# A nanobody against an Oceanispirochaeta RNA-binding protein

A phenylalanine, set between a proline and a leucine near an acidic helix, is the landmark of this site. The target is an RNA-binding protein from Oceanispirochaeta, possibly just one domain of it, and the binder is a 126-residue nanobody. All structures and binding outcomes here are computed, and none has been measured.

Target sequence: MMNMSLLWKGVCSMSETTVQDVYLGNLSYDISDEDLYEILEQFGPVTDVNHIQKKGIAYVKFAQEEDAEMAIKSLEGVPFLGRKLIMDWAKPKKMSTRK

Starting nanobody: QVQLVESGGGLVQAGGSLRLSCAASGRTYVVKIMGWFRQAPGKEREIVGAINVDTGNTYYADSVRGRVTISRDYAQNTVYLQMNSLKPEDTAVYYCAASSYVNLGYAPNEGTYRYWGQGTQVTVSS

Co-folded model of the target and the binder:
């Protein structure tokens, strides 16, 4: 037993070629995509920003997982326009199951 | 677009004091560290000190520690460099710089500063 569920979880984590998205929340509506790139690039290359400006959230991809991890540790709780940034790993993407 | 304008440079006698100002304008909310650098003739540009604009924490280079103070007027997006007990070797062009970096440990690294002022000359005569 043990089970097949434990095996499947392990297998899913092996297949990623891109870094998991990073979630940003509590963004002021006045923050632009260019502001996000400028704030985030101190940690390394950012390959995508999906900014849902009307909800005050964004999903960001870093080229390297280590850079994303450092960004989360460094920016969580930092104020921008009077709002403390919420920053964490995005909810896990739906995992591929083995076909 | 963050613009930085220095003021307060000039000629001062050795042992004197001078206060430099740096006014920031534009999209200043991306700026988290503001630094002062200087470049003497024939020398590399070097950090003088920096301030984290959110925490008020400061960093000072060893060569000026105890003689300079950096402060901020948050309402006016202005930082100041107060320099006391000036020496002829403090003669340099002084630059204000701004960075979106949050870790003050990077303050000496001029490559982290995206925005730079034009510089103001400070001349300390014997």
């Amino acid at each position: 037993m043990m089970n097949m569920s434990l095996l499947w979880k392990g297998v899913c984590s092996m297949s990623e070629t891109t870094v998991q998205d990073v979630y940003l929340g509590n963004l002021s509506y006045d923050i632009s995509d260019e502001d996000l790139y400028e704030i985030l690039e101190q940690f390394g290359p950012v390959t995508d920003v999906n900014h849902i400006q009307k909800k005050g959230i964004a999903y960001v991809k870093f080229a390297q997982e280590e850079d994303a991890e450092m960004a989360i540790k460094s920016l969580e709780g930092v104020p921008f326009l009077g709002r403390k940034l919420i920053m964490d790993w995005a909810k896990p993407k739906k995992m591929s199951t083995r076909k | 677009q963050v613009q930085l304008v220095e003021s307060g440079g000039g000629l001062v006698q050795a042992g004197g004091s001078l206060r430099l100002s740096c006014a920031a304008s534009g999209r200043t909310y991306v700026v988290k560290i503001m630094g002062w650098f200087r470049q003497a003739p024939g020398k590399e540009r070097e950090i003088v000190g920096a301030i984290n604009v959110d925490t008020g924490n400061t960093y000072y280079a060893d060569s000026v520690r105890g003689r300079v103070t950096i402060s901020r007027d948050y309402a006016q997006n202005t930082v100041y460099l107060q320099m006391n007990s000036l020496k002829p070797e403090d003669t340099a062009v002084y630059y204000c710089a701004a960075s979106s970096y949050v870790n003050l440990g990077y303050a000496p690294n001029e490559g982290t500063y995206r925005y730079w002022g034009q510089g103001t000359q400070v001349t300390v005569s014997s």

Numbering is sequential along each chain and follows no antibody scheme. Every replacement is in the binder, and each variant is built on and compared with the best design so far.

## The acidic helix and its hydrophobic neighbours

Note on p.Thr55Ser+p.Arg114Lys: predicted binding goes up. In CDR3, Arg114 rests against target Glu38 and forms a salt bridge with Glu41, whereas Lys114 pairs directly with Glu38. Position 55 in CDR2 makes no lasting contact before or after. The new pairing may explain the gain, but neither replacement is tested alone. Both are carried forward.

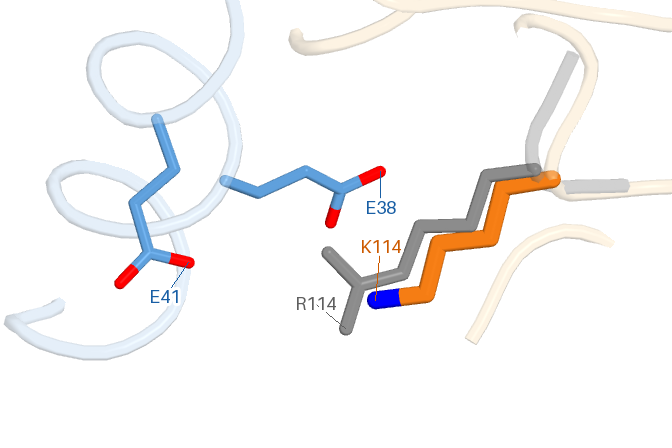
Close-up of p.Arg114Lys near Glu38 and Glu41, with the old side chain gray, the new one orange and target residues blue. In every panel, a dashed line is a polar contact in that particular model; the discussion ignores those that don't recur across predictions.

Flagging p.Tyr29Phe: it is predicted to bind more tightly than the best design so far. This CDR1 ring lies against target Ile31, Asp35 and Leu81 in both forms, and phenylalanine gives up the hydrogen bond to Asp35. A plain ring suits the greasy neighbours, though the contacts alone do not explain the gain. Phe29 is kept.

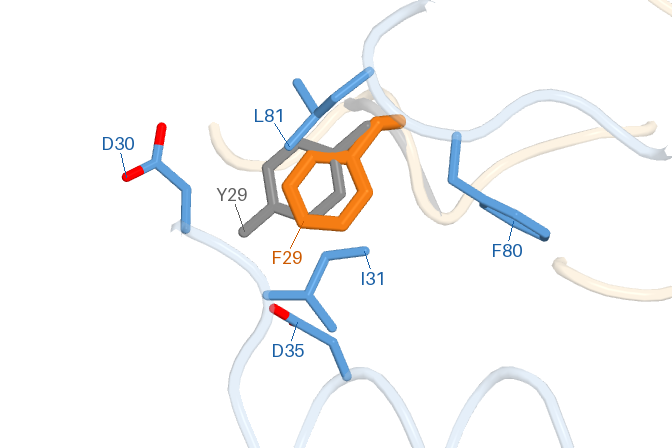
p.Tyr29Phe with target Asp30, Ile31, Asp35, Phe80 and Leu81.

## The strand around Pro79

For this binder, p.Lys32Pro is predicted to hinder binding severely. Lys32 in CDR1 hydrogen-bonds to the backbone of target Pro79 and leans on Phe80, while the variant has no reliable docked model. Proline cannot donate a hydrogen bond and may also distort the loop.

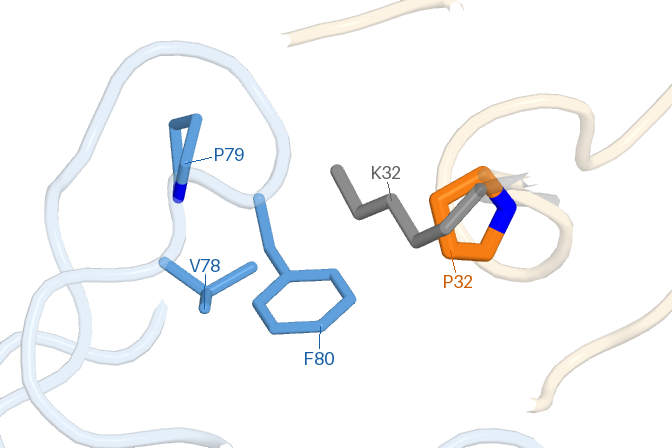
p.Lys32Pro laid onto the earlier pose, with target Val78, Pro79 and Phe80.

Consequence of p.Phe29Leu+p.Asp54Ala+p.Tyr101Ser: greatly weakened binding in the prediction. Three contacting side chains shrink at once: Phe29 on the target's Ile31 and Leu81 patch, Asp54 of CDR2 on Pro79, and Tyr101 of CDR3 on Gln42. No convincing complex emerges, and the loss cannot be assigned to any one replacement.

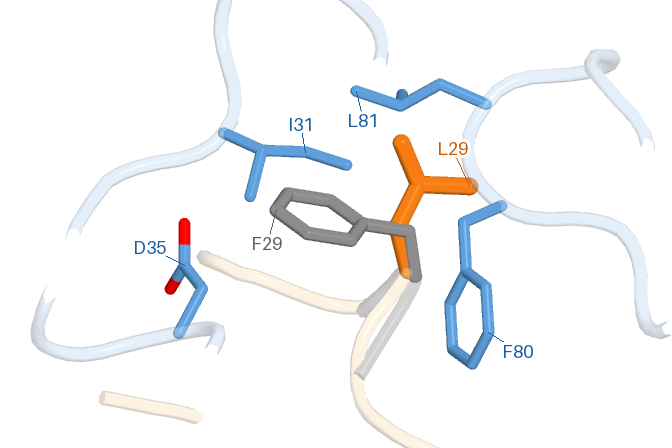
p.Phe29Leu laid onto the earlier pose, with target Ile31, Asp35, Phe80 and Leu81.

If the binder is given p.Asp54Glu, it is expected to bind the target far worse. Asp54 sits against target Pro79, but with glutamate the model cannot place the binder confidently. The charge is unchanged, so the extra methylene may be too much for this spot.

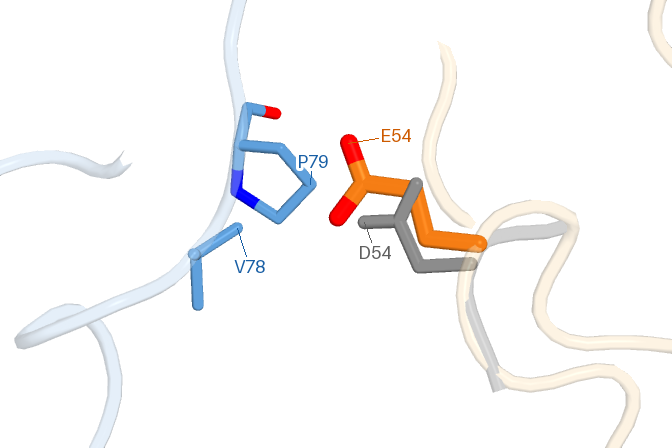
p.Asp54Glu laid onto the earlier pose, with target Val78 and Pro79.

Note on p.Lys32Tyr+p.Val53Leu+p.Thr112Ile: computed binding goes up. Tyr32 keeps the hydrogen bond to the backbone of target Pro79 and lies against Val78, where lysine touched Phe80. Binder Phe29 now reaches Phe80, binder Val30 gains contact with Ile39, and binder Ser100 moves its hydrogen bond from the backbone of Glu38 to the side chain.

Positions 53 and 112 stay without steady target contact. Fuller hydrophobic packing around Tyr32 is a plausible cause, but indirect effects of the other two replacements cannot be excluded. All three are carried forward.

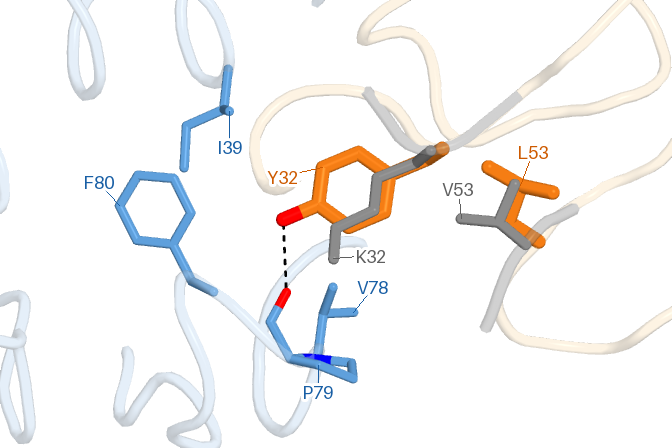
p.Lys32Tyr and p.Val53Leu with target Ile39, Val78, Pro79 and Phe80.

## Polar contacts along the helix and strand

Flagging p.Arg27Glu+p.Ser100Asn: predicted binding is far looser than for the best design so far. Arg27 in CDR1 forms a salt bridge with target Asp35 and a hydrogen bond to the Asp30 backbone. Ser100 in CDR3 fits against Glu38, hydrogen-bonds to it and links to Gln42 through its own backbone. The variant has no dependable pose. Charge repulsion at 27, crowding at 100 or both could be responsible.

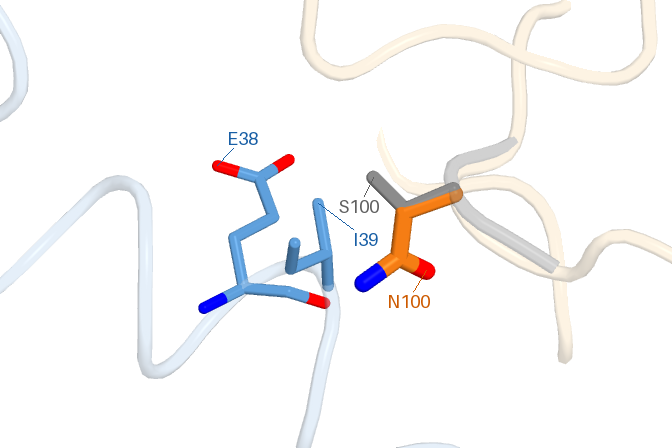
p.Ser100Asn laid onto the earlier pose, with target Glu38 and Ile39.

For this binder, p.Tyr101Phe is roughly binding-neutral in the model. Either ring rests on target Gln42, suggesting that the hydroxyl adds little. Next door, the hydrogen bond from binder Ser100 shifts back to the Glu38 backbone. Tyr101 stays.

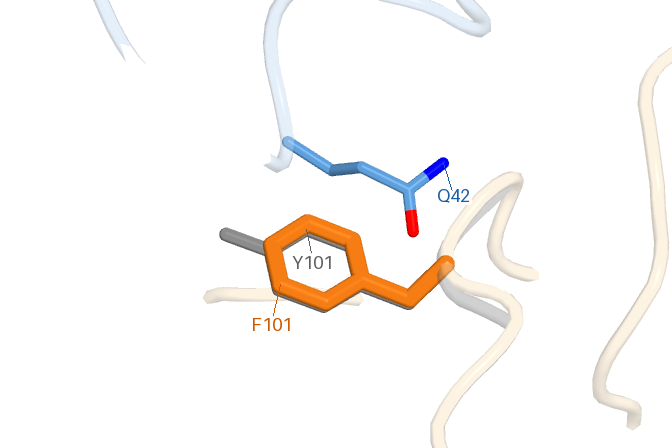
p.Tyr101Phe with target Gln42.

Consequence of p.Asp54Asn: predicted binding is preserved. Asparagine is nearly the same shape as aspartate and sits against target Pro79 just as it does. Together with the glutamate result, this suggests that length matters more here than charge. Asp54 is retained.

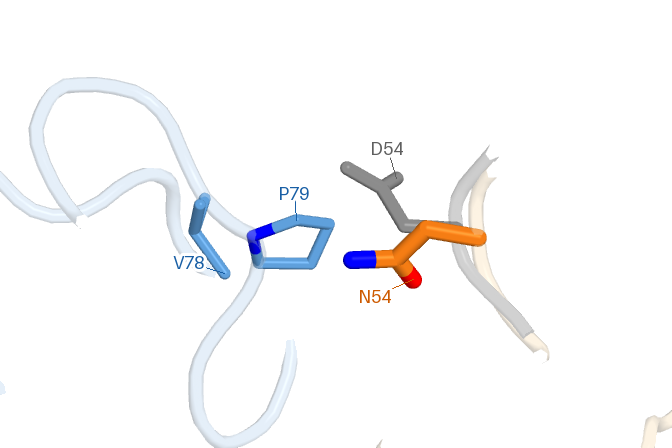
p.Asp54Asn with target Val78 and Pro79.

## CDR1 between Asp35 and Leu81

If the binder is given p.Phe29Tyr, it is expected to bind the target about as well. The ring still touches target Ile31, Asp35, Phe80 and Leu81, and the hydrogen bond to Asp35 returns. Binder Arg27 gains a salt bridge with Glu38 and loses its bond to the Asp30 backbone. Phenylalanine's earlier advantage thus seems to depend on context, and the hydroxyl brings no predicted gain in either setting. Phe29 stays.

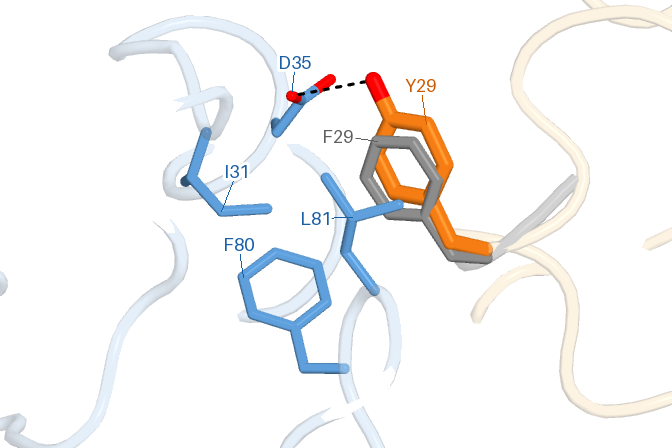
p.Phe29Tyr with target Ile31, Asp35, Phe80 and Leu81.

Note on p.Phe29Asn+p.Tyr101Leu: modelled binding goes down sharply, with no trustworthy pose. A small polar amide replaces the ring on the target's hydrophobic patch, and a branched chain replaces the ring on Gln42. Asparagine looks the poorer chemical match, but the two effects are not separated.

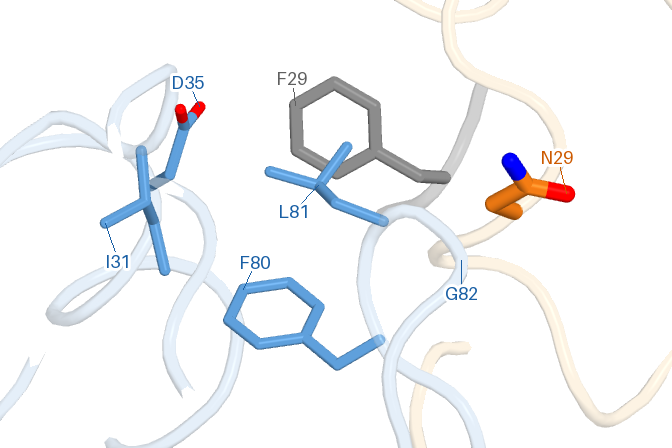
p.Phe29Asn with target Ile31, Asp35, Phe80, Leu81 and Gly82.

Flagging p.Arg27Tyr: it is predicted to bind much more loosely than the best design so far. Arginine's links to target Asp35 and the Asp30 backbone give way to an uncertain docking. Tyrosine can donate a hydrogen bond but cannot form the salt bridge, so this single replacement points to a need for positive charge beside these acids.

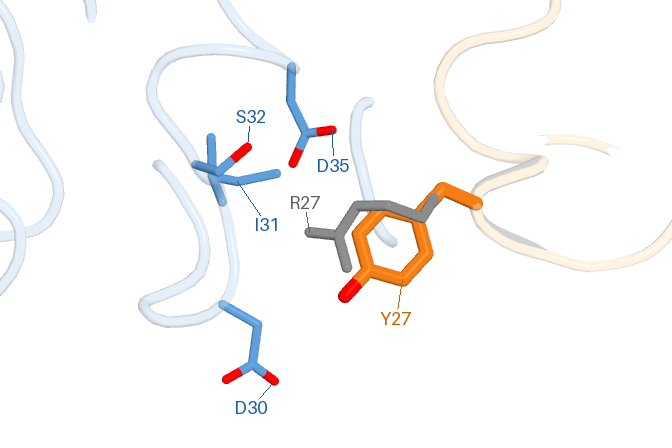
p.Arg27Tyr laid onto the earlier pose, with target Asp30, Ile31, Ser32 and Asp35.

For this binder, p.Phe29Pro is predicted to hinder binding badly. Where phenylalanine spans target Ile31, Asp35, Phe80 and Leu81, proline only grazes Leu81. Binder Val30 picks up contact with Phe80, which apparently does not compensate. Proline probably leaves the patch unfilled and may also constrain CDR1.

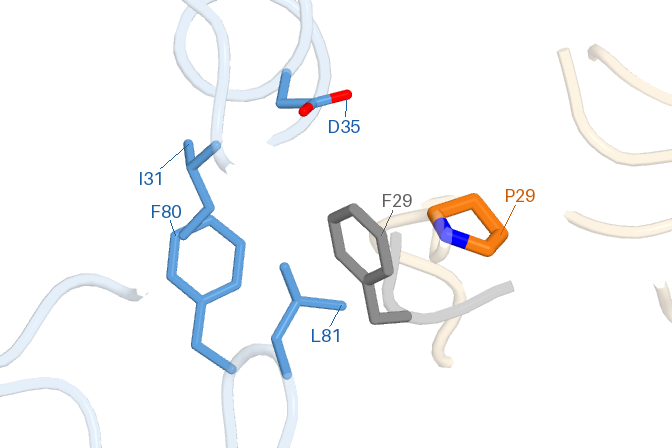
p.Phe29Pro with target Ile31, Asp35, Phe80 and Leu81.

Consequence of p.Arg27Asp+p.Phe29Trp+p.Tyr101Arg: much weaker computed binding, and no well-defined complex. An acid replaces the binder's partner for target Asp35, a larger ring must fit the hydrophobic patch, and a charged chain replaces the ring on Gln42. Losing Arg27 could be enough, so this says little about tryptophan at 29 or arginine at 101.

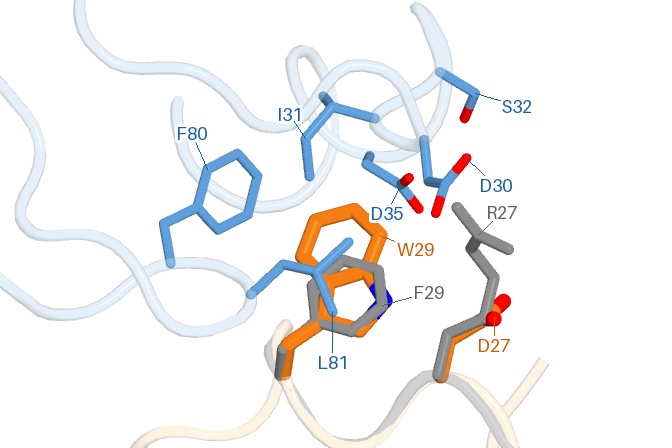
p.Phe29Trp and p.Arg27Asp laid onto the earlier pose, with target Asp30, Ile31, Ser32, Asp35, Phe80 and Leu81.

## CDR3 at Glu38 and Gln42

If the binder is given p.Tyr101Leu+p.Tyr115Gly, it is expected to bind the target far worse. Tyr101 covers target Gln42, while Tyr115 both presses against and hydrogen-bonds to Glu38. Without the two rings, the model finds no secure placement. Leucine at 101 is never tested alone, so its share of the loss is unknown.

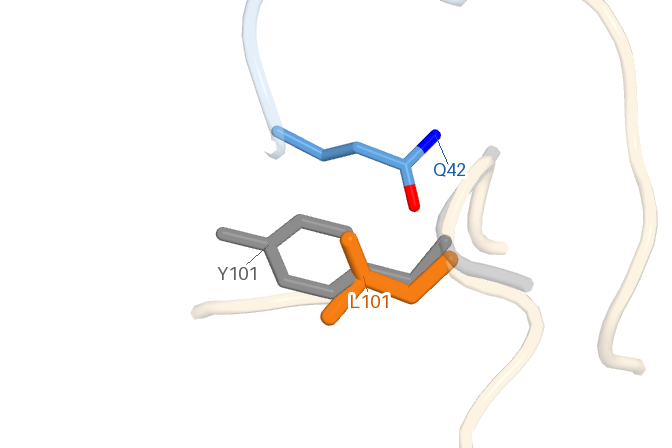
p.Tyr101Leu laid onto the earlier pose, with target Gln42.

Note on p.Ser100Gly: predicted binding goes down steeply, and the pose becomes unreliable. Glycine could in principle keep the backbone bond to target Gln42, but it lacks the side chain that nestles against and hydrogen-bonds to Glu38. Losing that contact, perhaps along with added loop flexibility, is the likely cause.

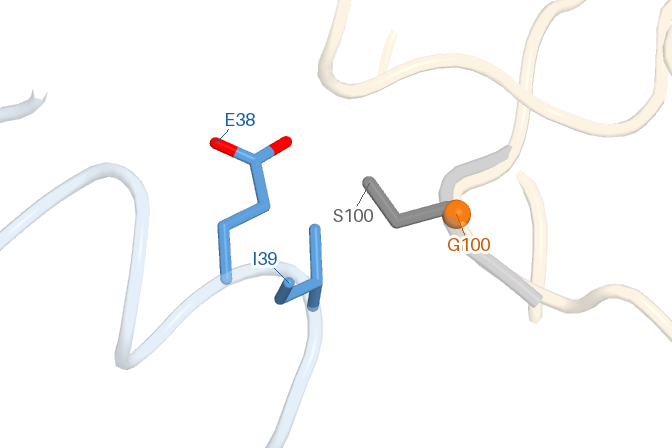
p.Ser100Gly laid onto the earlier pose, with target Glu38 and Ile39.

## The whole interface

The best design overall carries p.Tyr29Phe+p.Lys32Tyr+p.Val53Leu+p.Thr55Ser+p.Thr112Ile+p.Arg114Lys. It is predicted to bind far better than the starting nanobody, and its interface is modelled with confidence.

Final nanobody: QVQLVESGGGLVQAGGSLRLSCAASGRTFVVYIMGWFRQAPGKEREIVGAINLDSGNTYYADSVRGRVTISRDYAQNTVYLQMNSLKPEDTAVYYCAASSYVNLGYAPNEGIYKYWGQGTQVTVSS

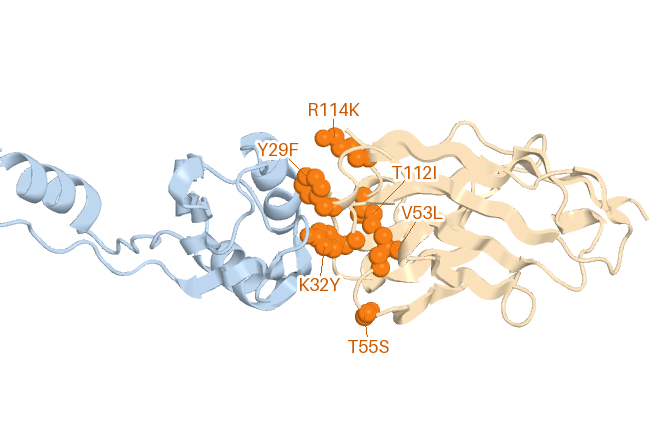
The final complex, with the target pale blue, the binder pale orange and side chains that differ from the start as orange spheres.

In CDR1, the predictions favor arginine at 27 for target Asp35, and a phenylalanine or tyrosine ring at 29 across Ile31, Phe80 and Leu81. Binder Val30 lies along the helix, and Tyr32 covers Val78 while bonding to the Pro79 backbone. In CDR2, they favor a short aspartate or asparagine at 54 against Pro79.

In CDR3, they favor serine at 100 for target Glu38 and either tyrosine or phenylalanine at 101 on Gln42, which also meets the binder backbone at 100 and 102. Lys114 and Tyr115 complete the contacts with Glu38, though neither is tested in isolation.

The predictions argue against proline at 29 or 32, glutamate at 54 and glycine at 100. They also disfavor giving up the positive charge at 27, since every variant without it is predicted to bind far worse.